Engineer: Which surface does this antibody Fv cover on its target, a DUF1259 domain-containing protein from Bacillaceae?

Target: MPRDIEVAVQGRPFKSETDMEIHFEAFHEDGTALNHAEIVLLPDEIPAFTLALGKNDIPISALHNHWLSAEPPIKYLHVQTVEKPESFAKRLAEALKVLRT

Starting design: VH: EVQLLESGPGLVKPSQTLSLTCTVSGGLDLSDVFIGSWIRQHPGKGLEWIGYIITLVPTKYNPSLKSRVAMSVDTSKNQFSLTLSSVTAADTAVYYCARISFDMLASDIWGQGTLVTVSS VL: DIQMTQSPSSLSASVGDRVTIACRASQSVGNQLNWYQQKPGKAPKLLIYAASKLHSGVPSRFSGSGSGTDFTLTISSVRPEDFATYFCQQNYKGLYTFGQGTKVDIK

Computed backbone of the complex, before any changes:
Amino acid sequence: MPRDIEVAVQGRPFKSETDMEIHFEAFHEDGTALNHAEIVLLPDEIPAFTLALGKNDIPISALHNHWLSAEPPIKYLHVQTVEKPESFAKRLAEALKVLRT
Amino acid sequence: EVQLLESGPGLVKPSQTLSLTCTVSGGLDLSDVFIGSWIRQHPGKGLEWIGYIITLVPTKYNPSLKSRVAMSVDTSKNQFSLTLSSVTAADTAVYYCARISFDMLASDIWGQGTLVTVSS
Amino acid sequence: DIQMTQSPSSLSASVGDRVTIACRASQSVGNQLNWYQQKPGKAPKLLIYAASKLHSGVPSRFSGSGSGTDFTLTISSVRPEDFATYFCQQNYKGLYTFGQGTKVDIK
């Protein structure tokens, strides 16, 4: 579900940190892992997406900028869970449906 | 048994777009979550990761290819696809699709590979 | 990105030899390290995941060890079917990058 957000920083096209990141690490013997995702959001996407995360029982771990000068002023939202990676992926997928593609 | 099969033209002219499709059969449903990847291997060289797609999240691409590469999923055909635009002879390689298992975070199922030659 | 460096780039061995291949990560990857075997003209096959766990159907002469930045694949007694190229791959962060490969040839 790719997103094509055109971002400029100081008037220059910016591509280096505009993709979603998802990580699975610290696997336990029961198959659970520490799961983490970083989702790039436009400011007007934040209310609907945070509601969708709540409906899917995904706690938000951080929401911040990387750059004050980005246009549009994109935000970076982090989620983090301990569960099986596939379970995390399924629940995150449901929440992501509210974002524009 | 889950199987992956690459398909697409074996010969592509310079400046054209290379298009490959991975057809998934044997019980893996791409409308569920999955991790698919594309890997290529230049003649006599090692494995170069092109990117991966998780059906629920945006794709991640090799930065050296990102400006030319796109990946997509067609759940109705149970296929995922790769396009690489503006090809040159440097893109000649065997292209593999693979599934990355959530349990192992490893490519445990590979297609047989398809040679793509970029030549006039 | 995490760079994966294998050593040696190639080696020659006789049937029955113990073969050891090293893989070094540019930063710690914990135990998130896989090994693959590739024979000419064939797709790679998964041998080992999580640094040391054998994939289903892999012979017990293969073993993996290490954690953090330094990892080893060992073939305790090389057989004719083991002459191939071996790749490590990290799956901890970023691109799931491969090492450059180690070719194991018959002596």

Analyst: It covers a strand, its flanking loops and a helix. Heavy-chain loops lie against M20, I22, F24, F27 and the helix around A89, while the light chain reaches F24 and E25. Binder residues carry H: or L:, numbered sequentially along each chain; target residues have no prefix. All structures and effects here are computed, so they are plausible but untested.

Engineer: What does H:F102I do?

Analyst: It is predicted to be strongly deleterious. In CDR-H3, H:F102 rests against F24, P85, E86 and A89, bridging strand and helix. The mutant has no reliable pose, but isoleucine is probably too short to replace the ring.

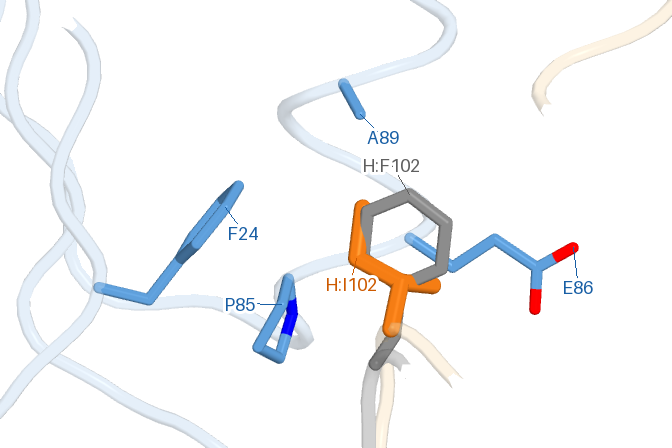
H:F102I beside F24, P85, E86 and A89, with the old side chain gray, the new one orange and target residues blue. These views use one predicted model apiece and draw its polar contacts as dashes; the discussion ignores those that don't recur across predictions.

Engineer: And L:Q32F, in CDR-L1?

Analyst: Predicted affinity falls sharply, so the starting design stays. The glutamine hydrogen-bonds to the F24 backbone and lies against E25. The mutant's placement is uncertain; a bulky ring may suit this polar edge poorly.

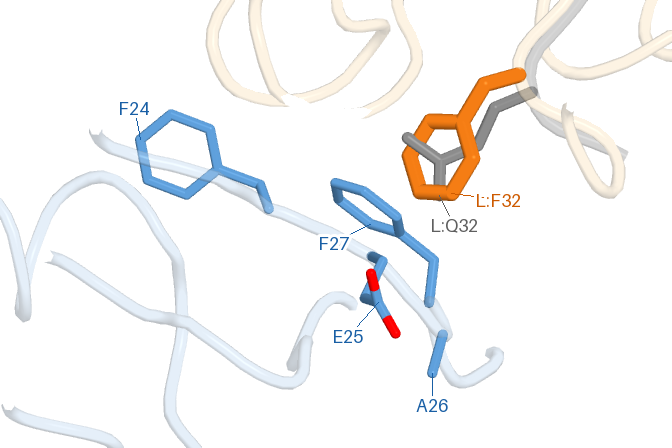
L:Q32F laid onto the earlier pose, near F24, E25 and F27.

Engineer: What about H:Y52R, in CDR-H2?

Analyst: That is predicted to be beneficial, and it becomes the current lead. The tyrosine only grazes I22, and the arginine makes no lasting contact. However, H:L56 gains M20 and L92, and H:V57 gains E21, suggesting that the loop settles better.

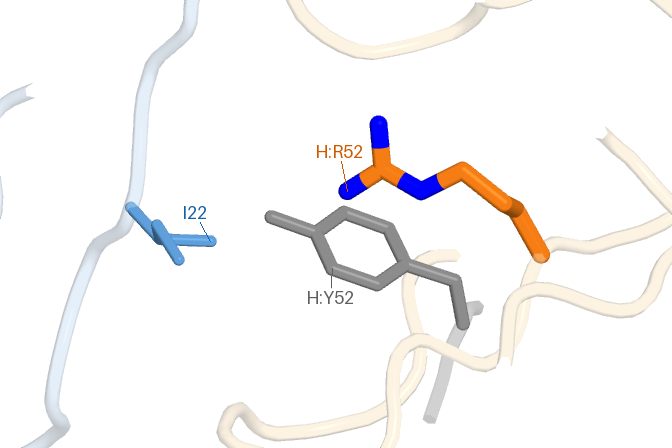
H:Y52R near I22.

Engineer: Suppose we combine H:L56G and H:D103E.

Analyst: Predicted affinity rises, and both carry forward. Leucine's packing on M20 and the helix and its backbone bond to M1 give way to a glycine backbone hydrogen bond with R100. H:E103 loses the aspartate's bond to the E86 backbone and remains near that like charge. The pose shifts: H:I54 reaches F24, H:P58 reaches M20 and H:K66 pairs with D19, while H:V57 leaves E21 and I22. Neither substitution can be credited alone.

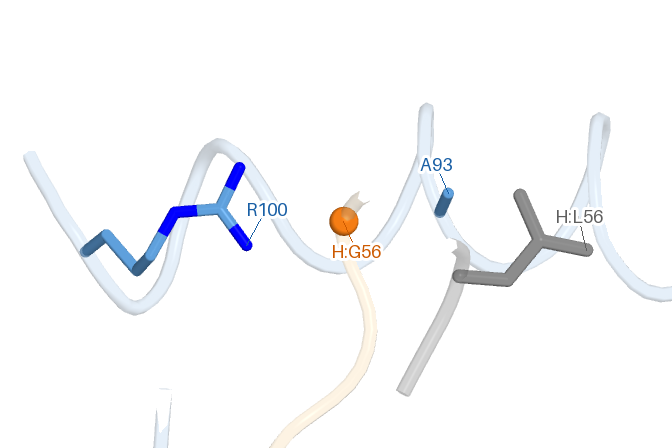
H:L56G near A93 and R100, with the old binder laid onto the new pose.

Engineer: How do H:P58L, H:F102I and L:Y92R fare together?

Analyst: They are predicted to be highly deleterious and are dropped. Position H:58 trades M20 for L96, H:I102 misses A89, and L:R92 loses the tyrosine's hydrogen bond to E25. H:V33 also leaves A89. H:F102I is suspect, given its effect alone, but the others may contribute.

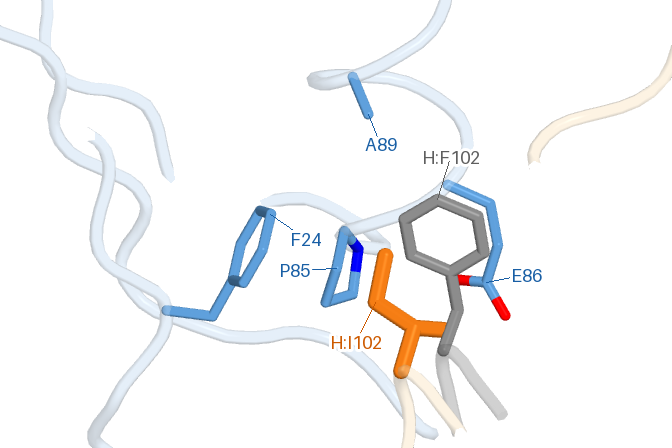
H:F102I beside F24, P85, E86 and A89.

Engineer: What happens with H:P58A?

Analyst: Predicted affinity rises, making this the current lead. Alanine keeps proline's contact with M20, and neighbouring H:V57 gains A93. Removing the proline ring may let the loop fit more closely against the helix.

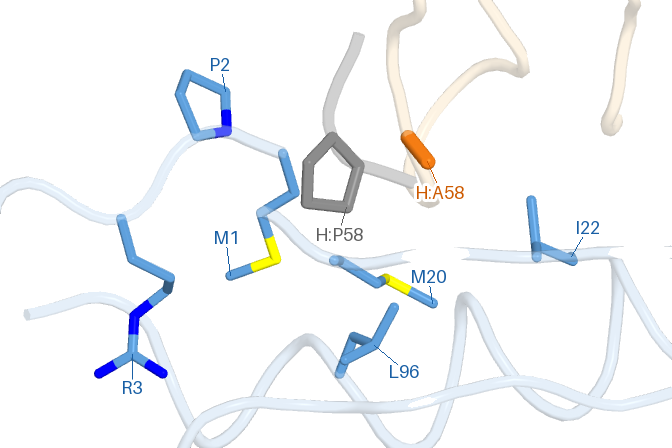
H:P58A among M1, P2, M20, I22 and L96.

Engineer: And H:V57F with H:F102Y?

Analyst: A steep fall in affinity is predicted, so neither is kept. H:F57 keeps valine's contacts with M1, A93 and L96, exchanging M20 for I22, A89 and L92. H:Y102 touches the same residues as phenylalanine, while H:I54 loses F24. Crowding or a poorly accommodated hydroxyl could be responsible, but the pair doesn't separate them.

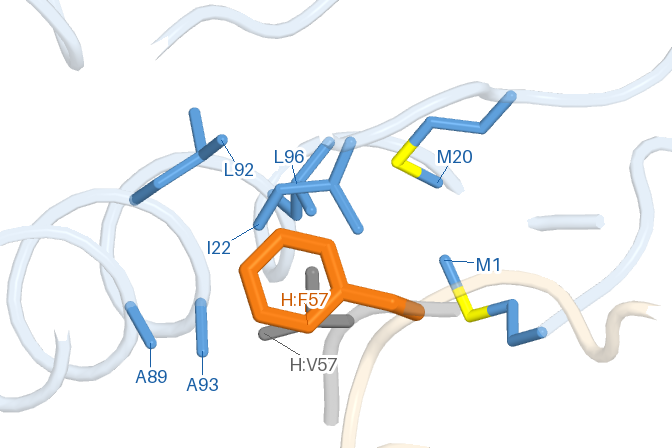
H:V57F among M20, I22, A89, L92, A93 and L96.

Engineer: What of H:G56L plus H:K60H?

Analyst: The pair is predicted to be neutral, leaving the current lead in place. Leucine packs on A93, which glycine only brushes. Histidine replaces the E21 salt bridge with a hydrogen bond to the M20 backbone. New bonds form to I22 and H23, while H:V57 leaves M20, so gains and losses may cancel.

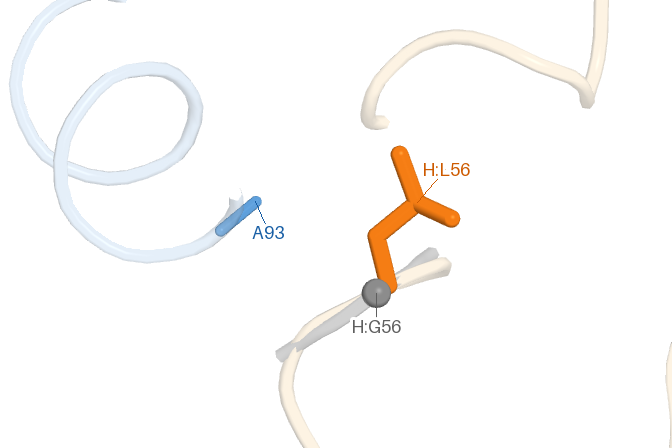
H:G56L beside A93.

Engineer: Does H:D29S, in CDR-H1, matter?

Analyst: Predicted affinity hardly moves, and it is not adopted. Neither side chain steadily touches the target, which probably makes this charge dispensable.

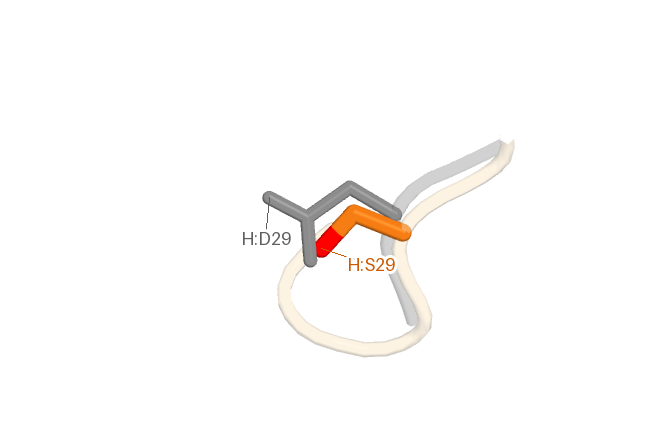
H:D29S, with no target residue close enough to draw.

Engineer: How about H:K60A with L:Q32W?

Analyst: This mutant is predicted to be deleterious and is set aside. Alanine loses the E21 salt bridge. Tryptophan still lies against E25 and F27 but loses the F24 backbone bond, and L:Y92 leaves E25. Either substitution could account for the decline.

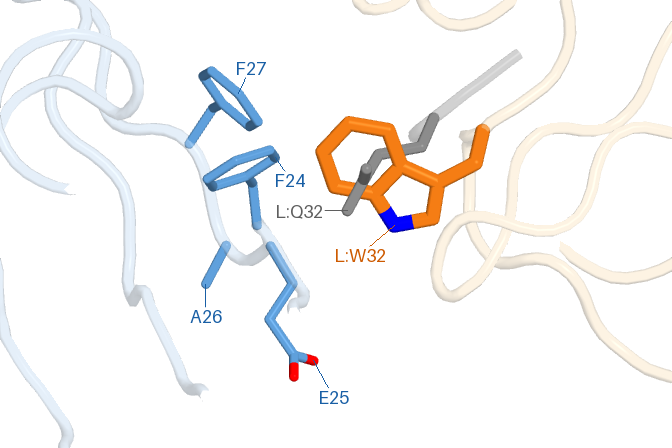
L:Q32W near F24, E25 and F27.

Engineer: Take H:D29S, H:G36L and L:N91H together.

Analyst: The combination is predicted to be beneficial and becomes the current lead. None of these positions holds a steady target contact before or after. L:Q32 even loses its F24 bond, and both it and L:Y92 stop packing on E25, so contacts don't explain the gain. Since H:D29S alone is neutral, the other substitutions may matter more, perhaps through packing within the antibody.

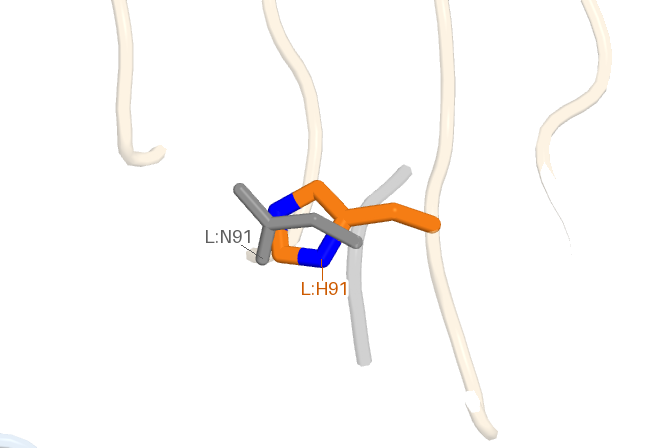
L:N91H, with no target residue close enough to draw.

Engineer: What does H:V57I change?

Analyst: It is predicted to be neutral, so valine stays. Isoleucine keeps A93 and L96 and gains I22 and A89, but gives up M20 and the backbone bond to M1. That looks like an even trade.

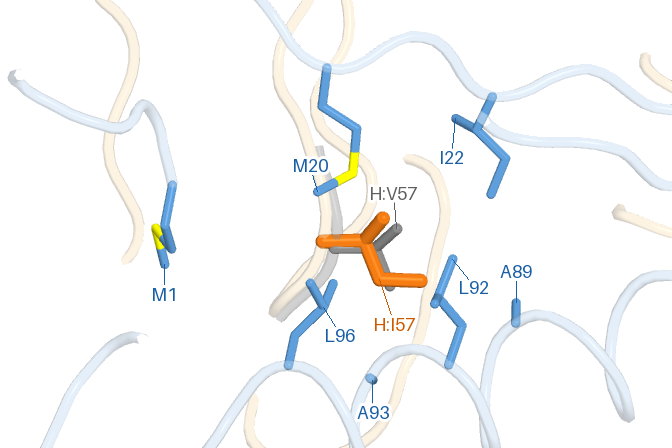
H:V57I among M1, M20, I22, A89, A93 and L96.

Engineer: And H:L105F, in CDR-H3?

Analyst: Predicted affinity stays level, and leucine is retained. The ring adds P85 to leucine's contacts with F24 and F27. However, H:F102 loses F24 and the salt bridges to E21 and D19 disappear, possibly offsetting the extra packing.

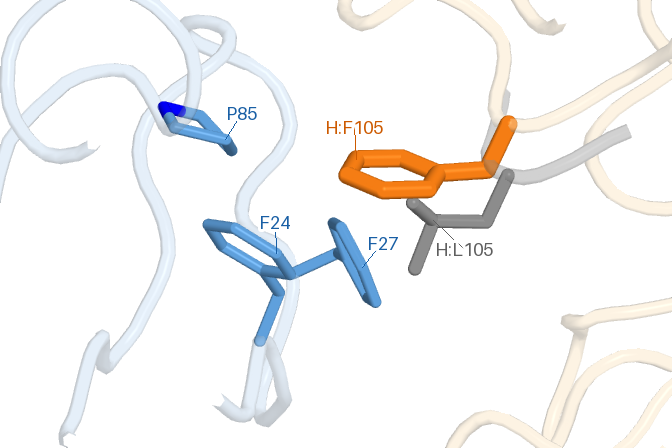
H:L105F beside F24, F27 and P85.

Engineer: What follows from H:F102V?

Analyst: Predicted affinity drops steeply, so phenylalanine remains. Valine touches P85 and E86 but loses F24 and A89. As with isoleucine, a short branched side chain seems unable to fill the space between strand and helix.

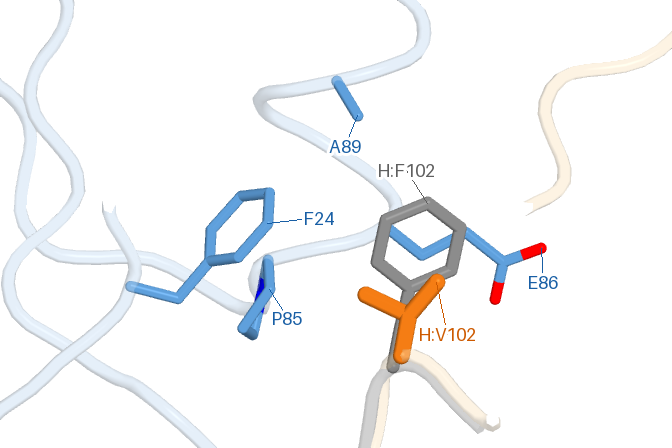
H:F102V beside F24, P85, E86 and A89.

Engineer: How does H:L28A fare?

Analyst: The prediction is neutral, and the current lead stands. This CDR-H1 position has no persistent target contact with either side chain, so trimming it probably costs little.

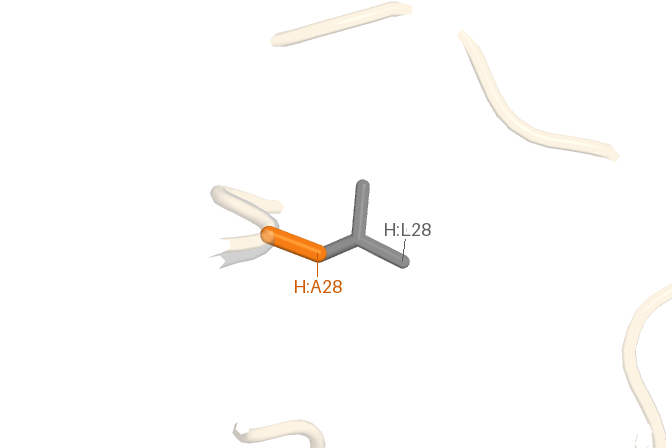
H:L28A, with no target residue close enough to draw.

Engineer: And H:V33D with H:G56T?

Analyst: They are predicted to be strongly deleterious and are not kept. Valine packs on A89 and K90; aspartate keeps K90 and hydrogen-bonds to its backbone, but loses A89. Threonine, like glycine, only skims the target. Placing a charge against the nonpolar helix face is a plausible cause, though it isn't isolated.

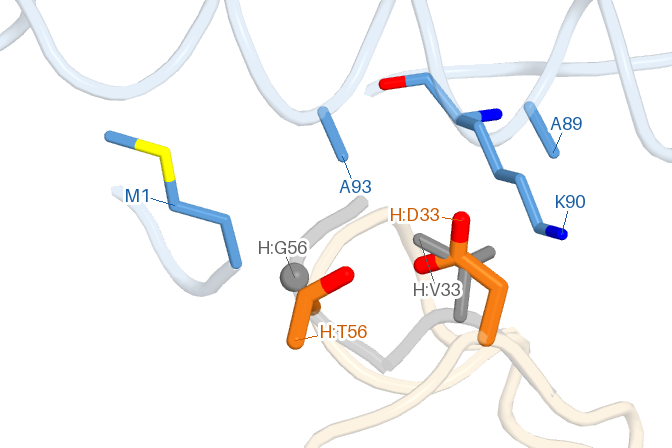
H:V33D and H:G56T near M1, A89, K90 and A93.

Engineer: Which design comes out best overall?

Analyst: The one carrying H:D29S, H:G36L, H:Y52R, H:L56G, H:P58A, H:D103E and L:N91H. Its predicted affinity is far above the start, and its interface is modelled with confidence.

Final design: VH: EVQLLESGPGLVKPSQTLSLTCTVSGGLSLSDVFILSWIRQHPGKGLEWIGRIITGVATKYNPSLKSRVAMSVDTSKNQFSLTLSSVTAADTAVYYCARISFEMLASDIWGQGTLVTVSS VL: DIQMTQSPSSLSASVGDRVTIACRASQSVGNQLNWYQQKPGKAPKLLIYAASKLHSGVPSRFSGSGSGTDFTLTISSVRPEDFATYFCQQHYKGLYTFGQGTKVDIK

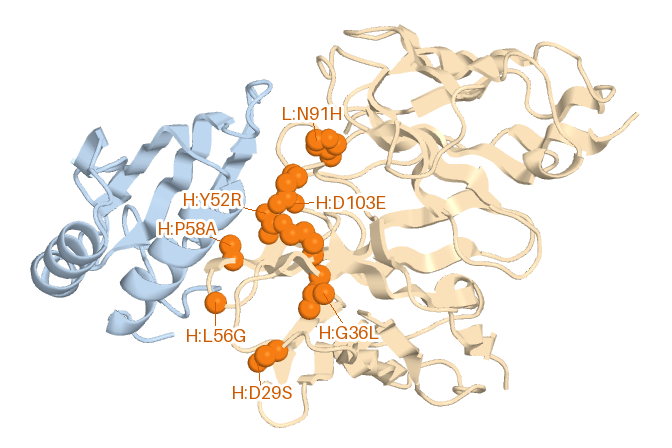
The final complex, with the target pale blue, the binder pale orange and side chains that differ from the start as orange spheres.

Engineer: So what does this target want from a binder?

Analyst: The predictions favor nonpolar heavy-chain packing across strand and helix. The clearest preference is phenylalanine at H:102, spanning F24, P85, E86 and A89. Around it, H:V33 covers A89 and K90, H:I54 covers I22 and F24, and leucine or phenylalanine at H:105 meets F24 and F27. Valine or isoleucine suits H:57, against A93 and L96, and alanine suits H:58, beside M20. At the edge, H:K60 and H:K66 pair with E21 and D19, although some neutral mutants lose one or both bridges.

The predictions disfavor short branched residues at H:102 and phenylalanine at L:32. From combined substitutions only, they also caution against tryptophan at L:32, alanine at H:60, aspartate at H:33, and H:V57F with H:F102Y. Added bulk at the interface brings no dependable gain, while positions that never steadily touch the target can still improve predicted affinity.